Biochemist: The target is a lipocalin-like domain-containing protein from Bacteroidota: MKLKVFFSCLVLVFLSFKSWSQESFPASWEGNYKGDLEIYGVDSIAMRVTMILNIKKKSDSIFKWKITYNFKGKVDVRDYILKLIDAKNGHYTIDEKNTIVIDSYFRANILTSFFEVQDSFIVSTYSRKGNSIIFEIISANGKKRTSSGNKLFEGETIPKVNSYLVNGRQKAVLIKQ

The starting minibinder is: MSYKEQAHATVRKEIEENPEDYQGITEEDIEQAYNNMYAILGADEDKKDLPAEMMIDYLRHRAKEKRAAAAQ

A model of the two together, with the target as the first chain:
Amino acid sequence: MKLKVFFSCLVLVFLSFKSWSQESFPASWEGNYKGDLEIYGVDSIAMRVTMILNIKKKSDSIFKWKITYNFKGKVDVRDYILKLIDAKNGHYTIDEKNTIVIDSYFRANILTSFFEVQDSFIVSTYSRKGNSIIFEIISANGKKRTSSGNKLFEGETIPKVNSYLVNGRQKAVLIKQ
Amino acid sequence: MSYKEQAHATVRKEIEENPEDYQGITEEDIEQAYNNMYAILGADEDKKDLPAEMMIDYLRHRAKEKRAAAAQ
């Protein structure tokens, strides 16, 4: 009886040790990360909002992706879900649990979303750097564009190119707590 | 009135009541404030006055930047 208990404890130790050493994204990003989200003006930082990102495994394909903002004591919680769609292509979704589901793509240790809402084009990125996650937003006004090309130049047809007003930039360095 | 229209209406009222605080603020600045706020808060209409409060904070800062640039 005592010998059987000893062998059982040894097996549990090996299983725990093995599980601990083999994580990749998103599991390797699990944790609680905090910093200030800086919202830029033209020449300076216009405002800061406290930002907390909590990443927690729920299953092999589902992670809690909880964002908490604090602006002048007013707290806003985004209880999102990161879902694995296709590991071979680095394809995930962020489910905002309000009917919005955003495709996100993991490449080069960066999770990137590019989406459009209410005439805004938005790119968001989460980049792992050391013990931090760098969160960035770039936004453009989809109604404020210029066009060029769409004409003959030196015997070749040049395609139309649209260029957009980039009017938003935000950045946070979220340090693991 | 839509979520965007309500936020803009509150901001425009603030500017009209305090014009000296918003010298140099353009429509482009207001759209930038909205897009900055929307990137954080999204479309959740339970936020009440928070969208406009965030936009106002940004716009007050932008007005200060423009006044400082004009003084140089």
């Amino acid at each position: 009886m005592k010998l059987k208990v000893f062998f059982s404890c040894l097996v549990l130790v090996f299983l725990s040790f093995k599980s601990w050493s083999q994580e990749s994204f998103p599991a390797s990003w699990e944790g609680n990360y905090k910093g200030d989200l800086e919202i830029y003006g033209v020449d300076s930082i216009a405002m800061r909002v406290t930002m907390i990102l909590n990443i927690k495994k729920k299953s092999d394909s589902i992670f809690k992706w909880k964002i908490t903002y604090n602006f002048k004591g007013k707290v806003d919680v985004r209880d999102y879900i990161l879902k694995l769609i296709d590991a071979k292509n680095g394809h995930y979704t962020i489910d905002e649990k309000n009917t919005i589901v955003i495709d996100s793509y993991f490449r080069a240790n960066i999770l990137t979303s590019f989406f459009e809402v209410q005439d805004s084009f938005i790119v968001s990125t989460y980049s792992r750097k050391g013990n931090s996650i760098i969160f960035e937003i770039i936004s453009a006004n989809g109604k404020k564009r210029t066009s060029s090309g769409n004409k003959l130049f030196e015997g070749e047809t040049i395609p139309k190119v649209n260029s957009y007003l980039v009017n938003g930039r935000q950045k946070a360095v979220l340090i693991k707590q | 009135m839509s979520y965007k229209e309500q936020a803009h209406a509150t901001v425009r009222k603030e500017i009209e009541e305090n014009p000296e605080d918003y010298q140099g603020i353009t429509e482009e600045d207001i759209e930038q404030a909205y897009n900055n706020m929307y990137a954080i808060l999204g479309a959740d209409e339970d936020k009440k006055d928070l969208p406009a409060e965030m936009m106002i904070d940004y716009l007050r800062h932008r007005a200060k930047e423009k006044r400082a640039a004009a003084a140089q």

All structures and outcomes here are computed, not measured.

What does R62M do in the binder's third helix, where arginine rests against target Val42?

Structural biologist: The modelled interface is about as good as before, so the starting design remains our template. Methionine touches the neighbouring target Gly41 instead, apparently an even trade.

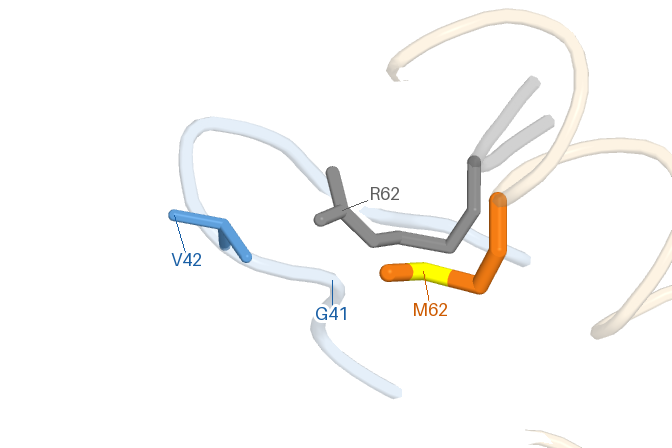
R62M beside target Gly41 and Val42, with the old side chain gray, the new one orange and target residues blue. Here and below, any dashes link polar atoms that lie close in one sampled model; only those that persist from model to model count as bonds in the text.

Biochemist: In helix 2, Gln32 lies against target Asn167 and hydrogen-bonds to its backbone. What about Q32A?

Structural biologist: It is predicted to boost binding greatly and becomes the template. Alanine still touches Asn167, while binder Asn35 and Asn36 gain hydrogen bonds to target Asn167 and Gln170, respectively. A small side chain probably lets the helix settle against this strand.

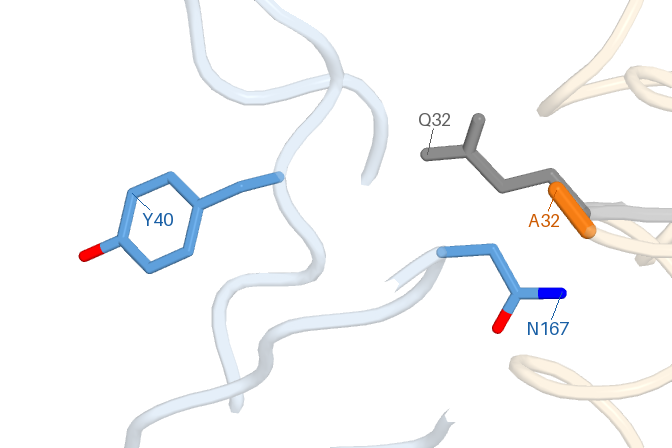
Q32A with target Tyr40 and Asn167.

Biochemist: Glu65, in helix 3, touches target Gly41 and hydrogen-bonds to the backbone of Val42, Asp43 and Ser44, plus the serine's hydroxyl. How does E65T fare?

Structural biologist: The modelled interface deteriorates sharply, so glutamate stays. Threonine only grazes Ser44 and is probably too short to replace a carboxylate that gathers several hydrogen bonds from one loop.

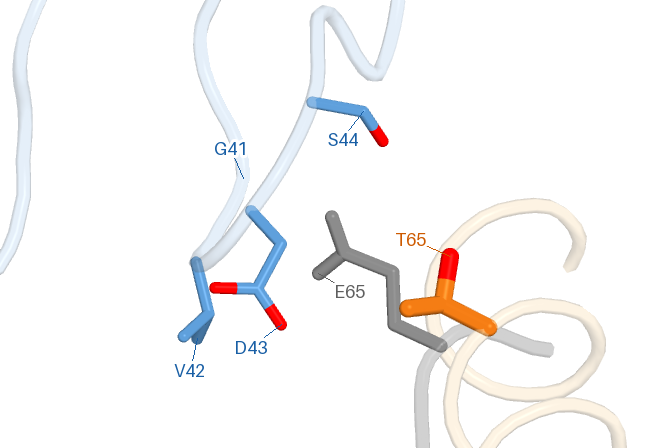
E65T at the target loop from Gly41 to Ser44.

Biochemist: One turn away, binder His61 hydrogen-bonds to target Ser44 and contacts Ala46. What happens with H61G?

Structural biologist: This variant outperforms the template in silico and replaces it. Glycine hardly reaches Ala46, but binder Tyr58 gains a hydrogen bond to the target's Tyr40 backbone and contact with Met47, while binder Glu31 bonds to target Asn141. Removing the ring may let other residues fit more closely.

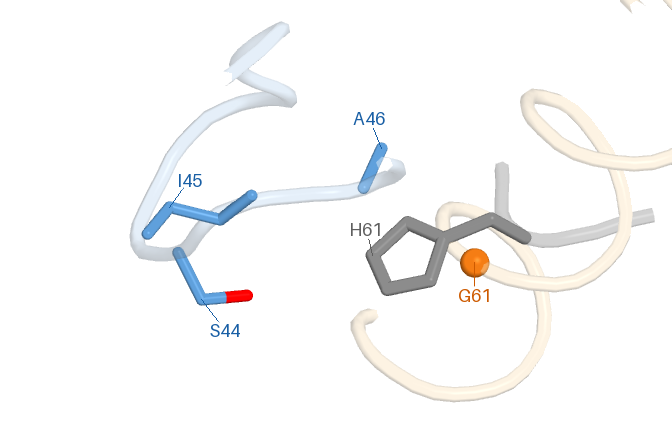
H61G with target Ser44, Ile45 and Ala46.

Biochemist: Binder Glu65 still holds the target's Gly41 to Ser44 loop, close to negatively charged Asp43. And E65L?

Structural biologist: It is predicted to diminish binding severely and is dropped. Leucine leans on target Ser44 and Ala46, but its side chain cannot hydrogen-bond. As with threonine, losing that network seems to outweigh any relief from charge repulsion.

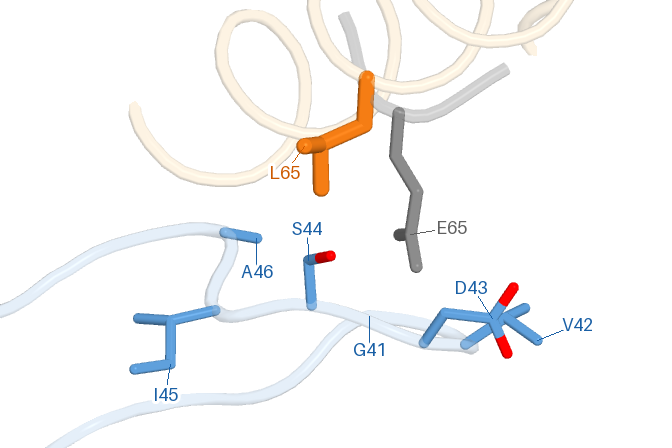
E65L alongside target residues Gly41 through Ala46.

Biochemist: What about A32L, where the binder's alanine touches target Asn167?

Structural biologist: The variant underperforms in silico, so alanine remains. Leucine keeps that contact, but binder Asn35 and Asn36 lose hydrogen bonds to target Asn167 and Gln170. Together with the glutamine result, this suggests that bulk here holds the neighbours away from their partners.

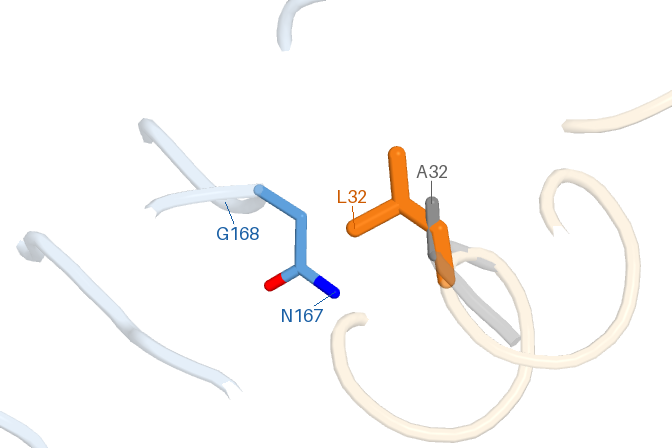
A32L with target Asn167 and Gly168.

Biochemist: Asp44, in a binder loop, has no consistent target contact. Does D44N matter?

Structural biologist: Predicted binding is essentially unchanged, and the template stands. Asparagine just brushes target Arg78, so the charge here seems to count for little.

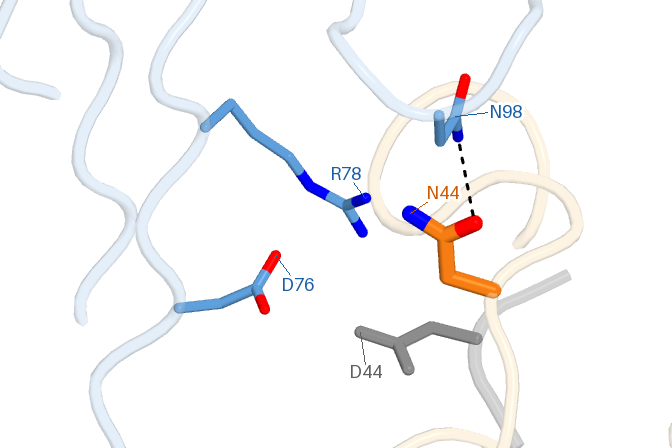
D44N with target Asp76, Arg78 and Asn98.

Biochemist: Tyr58, in helix 3, sits against target Ile39, Ala46 and Met47 and bonds to the Tyr40 backbone. What does Y58W do?

Structural biologist: It ties with the template in silico and is not kept. Tryptophan preserves those interactions and also covers target Tyr40 and Gly41, though binder Glu31 loses its hydrogen bond. Either aromatic ring appears able to provide both packing and a hydrogen-bond donor.

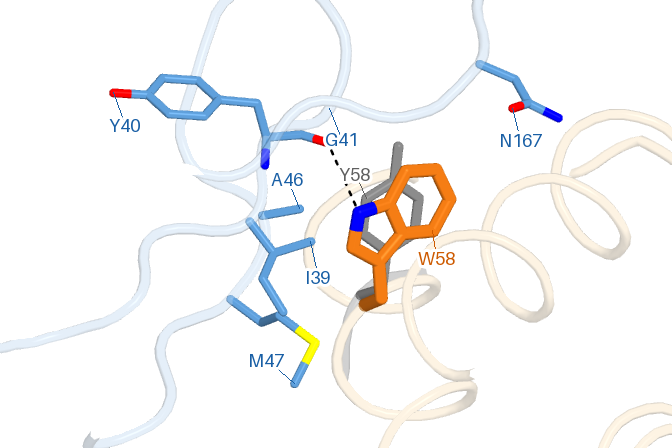
Y58W among target Ile39, Tyr40, Gly41, Ala46 and Met47.

Biochemist: In helix 2, Asn36 touches target Ile39 and hydrogen-bonds to Gln170 and the backbone of Asn167 and Arg169. How about N36H?

Structural biologist: The modelled interface holds level, so asparagine stays. Histidine keeps the Ile39 contact and Gln170 bonds, and lies along target Gly168 to Gln170. That packing may offset the lost bonds to the target backbone.

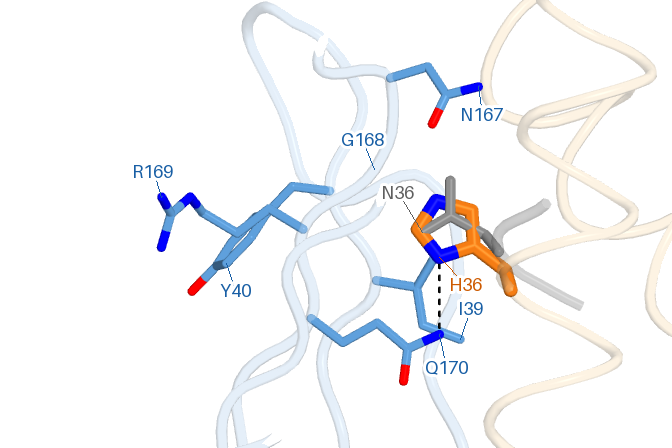
N36H with target Ile39 and Asn167 through Gln170.

Biochemist: Glu53, in helix 3, rests on target Lys74 and forms a salt bridge with it. What if E53D shortens it?

Structural biologist: Predicted binding hardly moves, and the template is retained. Aspartate gives up the packing but keeps the salt bridge, suggesting that either length of acid serves.

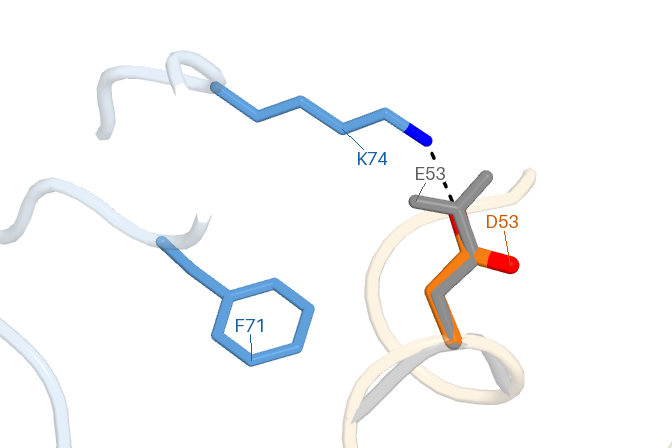
E53D with target Phe71 and Lys74.

Biochemist: And N35E? This helix 2 asparagine hydrogen-bonds to target Ser120 and Asn167.

Structural biologist: It performs comparably in silico and is not carried forward. Glutamate bonds to Ser120 and touches target Ser139 and Asn167. Added contacts, including a bond from binder Tyr38 to target Gln118, may balance the missing Asn167 bond.

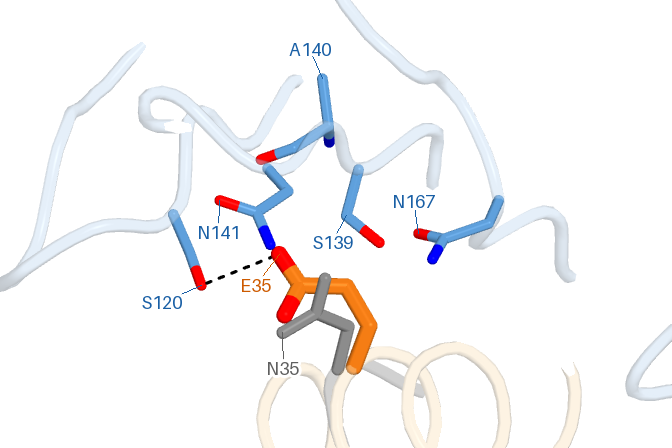
N35E near target Ser120, Ser139 and Asn167.

Biochemist: Ile40, further along helix 2, nestles against target Leu37, Ile39, Tyr69 and Gln170. What comes of I40L?

Structural biologist: The modelled interface neither improves nor deteriorates appreciably, so isoleucine stays. Leucine retains the Leu37 and Tyr69 contacts, and its backbone bonds to target Arg78. This hydrophobic patch seems to accept either shape.

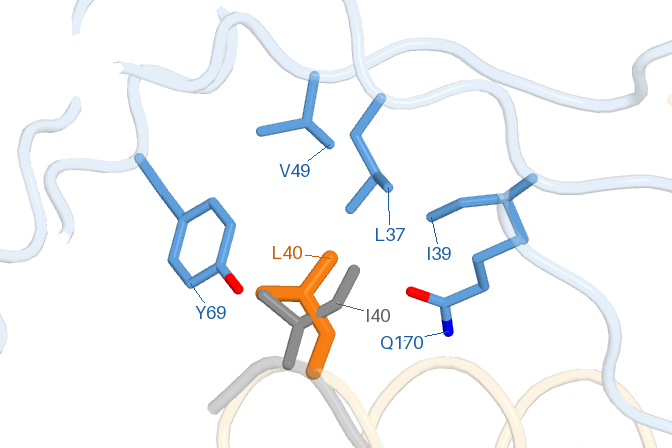
I40L with target Leu37, Ile39, Tyr69 and Gln170.

Biochemist: Tyr38, on the same helix, contacts target Val117 and Gln118. What about Y38L?

Structural biologist: The modelled interface improves, making this the template. Leucine keeps both partners, and binder Tyr34 now also rests on Gln118. A smaller hydrophobic side chain may cover the valine while leaving its neighbour more room.

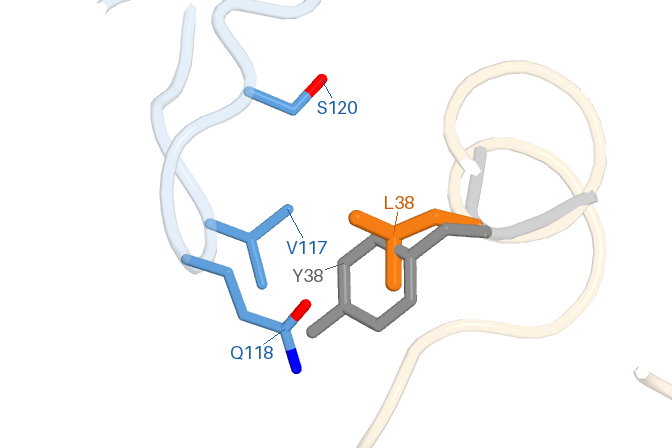
Y38L with target Val117, Gln118 and Ser120.

Biochemist: What if L38P replaces that leucine against target Val117 and Gln118?

Structural biologist: The variant underperforms badly in silico, and leucine is retained. The binder shifts, placing proline against target Leu37, Ile39 and Tyr69. Proline lacks a backbone amide hydrogen and probably distorts this central helix.

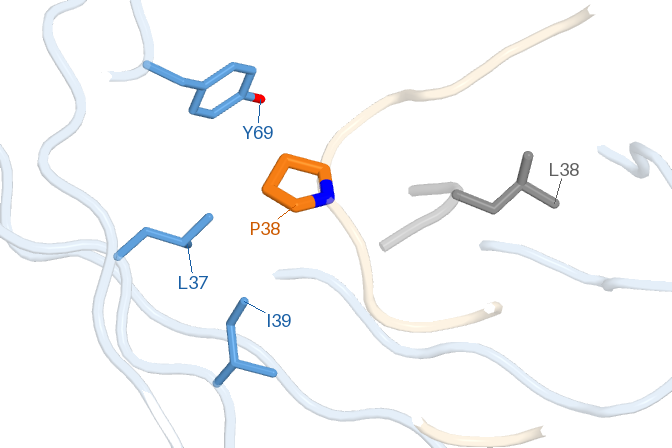
L38P with target Leu37, Ile39 and Tyr69, the old binder overlaid on the new pose.

Biochemist: Binder Asn36 still touches target Ile39 and bonds to Asn167 and Gln170. How does N36Y compare?

Structural biologist: It is predicted to diminish binding greatly and is discarded. Tyrosine contacts target Ile39, Met47 and Gln170 without those hydrogen bonds, and binder Tyr58 loses its bond to target Tyr40. Since histidine is tolerated, the likely problem is this larger ring's inability to fit while bonding to Gln170.

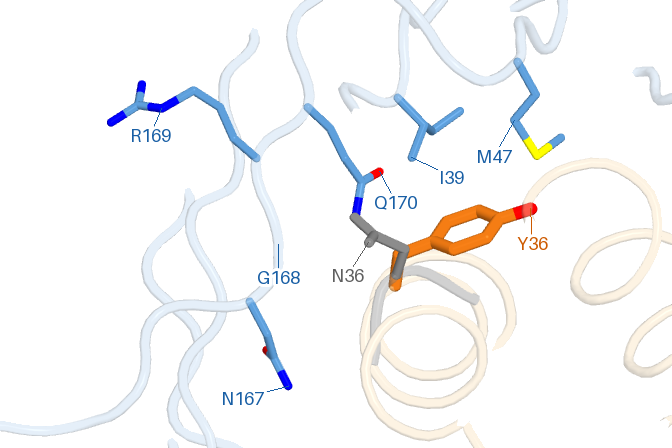
N36Y among target Ile39, Met47, Asn167 and Gln170.

Biochemist: Tyr3, in helix 1, makes no lasting contact with the target. And Y3F?

Structural biologist: Predicted binding stays about the same, as does the template's place. Phenylalanine merely skims target Gln118, so the hydroxyl appears dispensable.

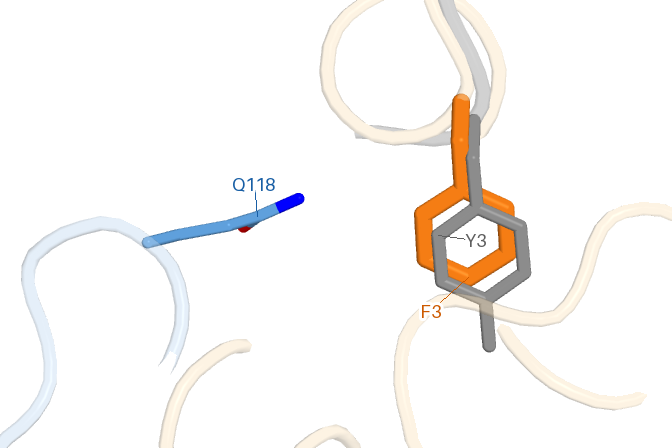
Y3F with target Gln118.

Biochemist: Pro51, early in helix 3, also lacks a regular target partner. What does P51F do?

Structural biologist: It is predicted to boost binding and joins the template. Phenylalanine has no regular partner either, so direct contacts don't explain the gain. Elsewhere, binder Met37 now meets target Ile39 and Met47, and binder Ala39 meets target Ile122, perhaps because the helices settle differently.

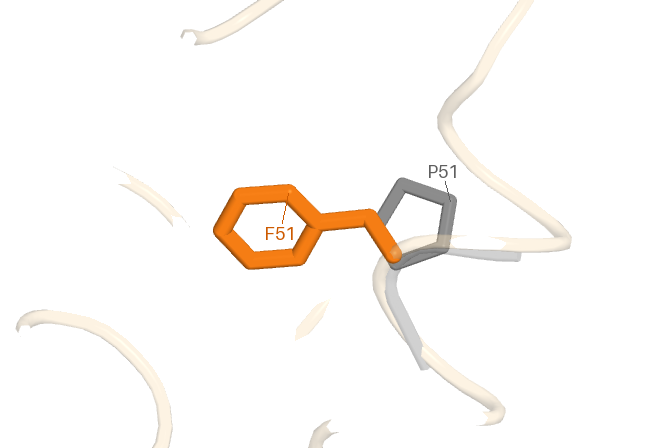
P51F, with no target residue near enough to be drawn.

Biochemist: Which design comes out best overall?

Structural biologist: The one combining Q32A, Y38L, P51F and H61G. It far outperforms the starting design in silico, and its interface is predicted with confidence: MSYKEQAHATVRKEIEENPEDYQGITEEDIEAAYNNMLAILGADEDKKDLFAEMMIDYLRGRAKEKRAAAAQ

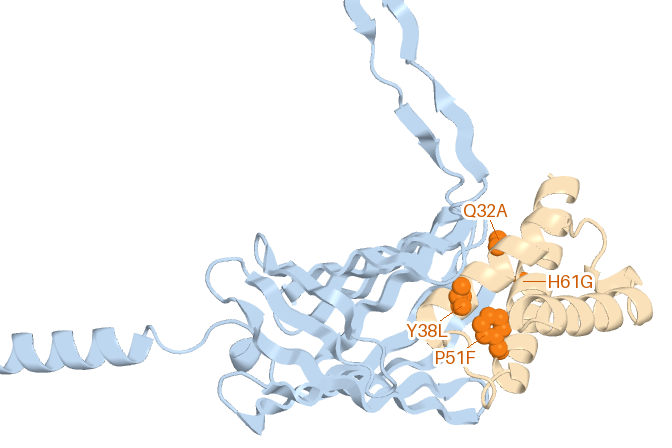
The final complex, with the target pale blue, the binder pale orange and side chains that differ from the start as orange spheres.

Biochemist: So what does this target want from a binder?

Structural biologist: The predictions favor two helices that combine hydrophobic packing with well-placed hydrogen bonds. On helix 2, a small residue at 32 appears to let Asn35 and Asn36 bond to target Asn167 and Gln170. Nonpolar side chains at 37 to 40 cover target Leu37, Ile39, Met47, Tyr69, Val117 and Ile122, with leucine preferred over tyrosine at 38.

On helix 3, they favor glutamate at 65 to grip the target's Val42 to Ser44 loop, glycine over histidine at 61, and phenylalanine over proline at 51. Tyrosine or tryptophan at 58 can bond to the target's Tyr40 backbone, and either acid at 53 pairs with target Lys74. Binder Leu50, Met54 and Asp57 surround target Phe71, though no variant tests them.

They argue against bulk at 32, tyrosine at 36, proline at 38, and side chains at 65 that give up the hydrogen bonds to the loop.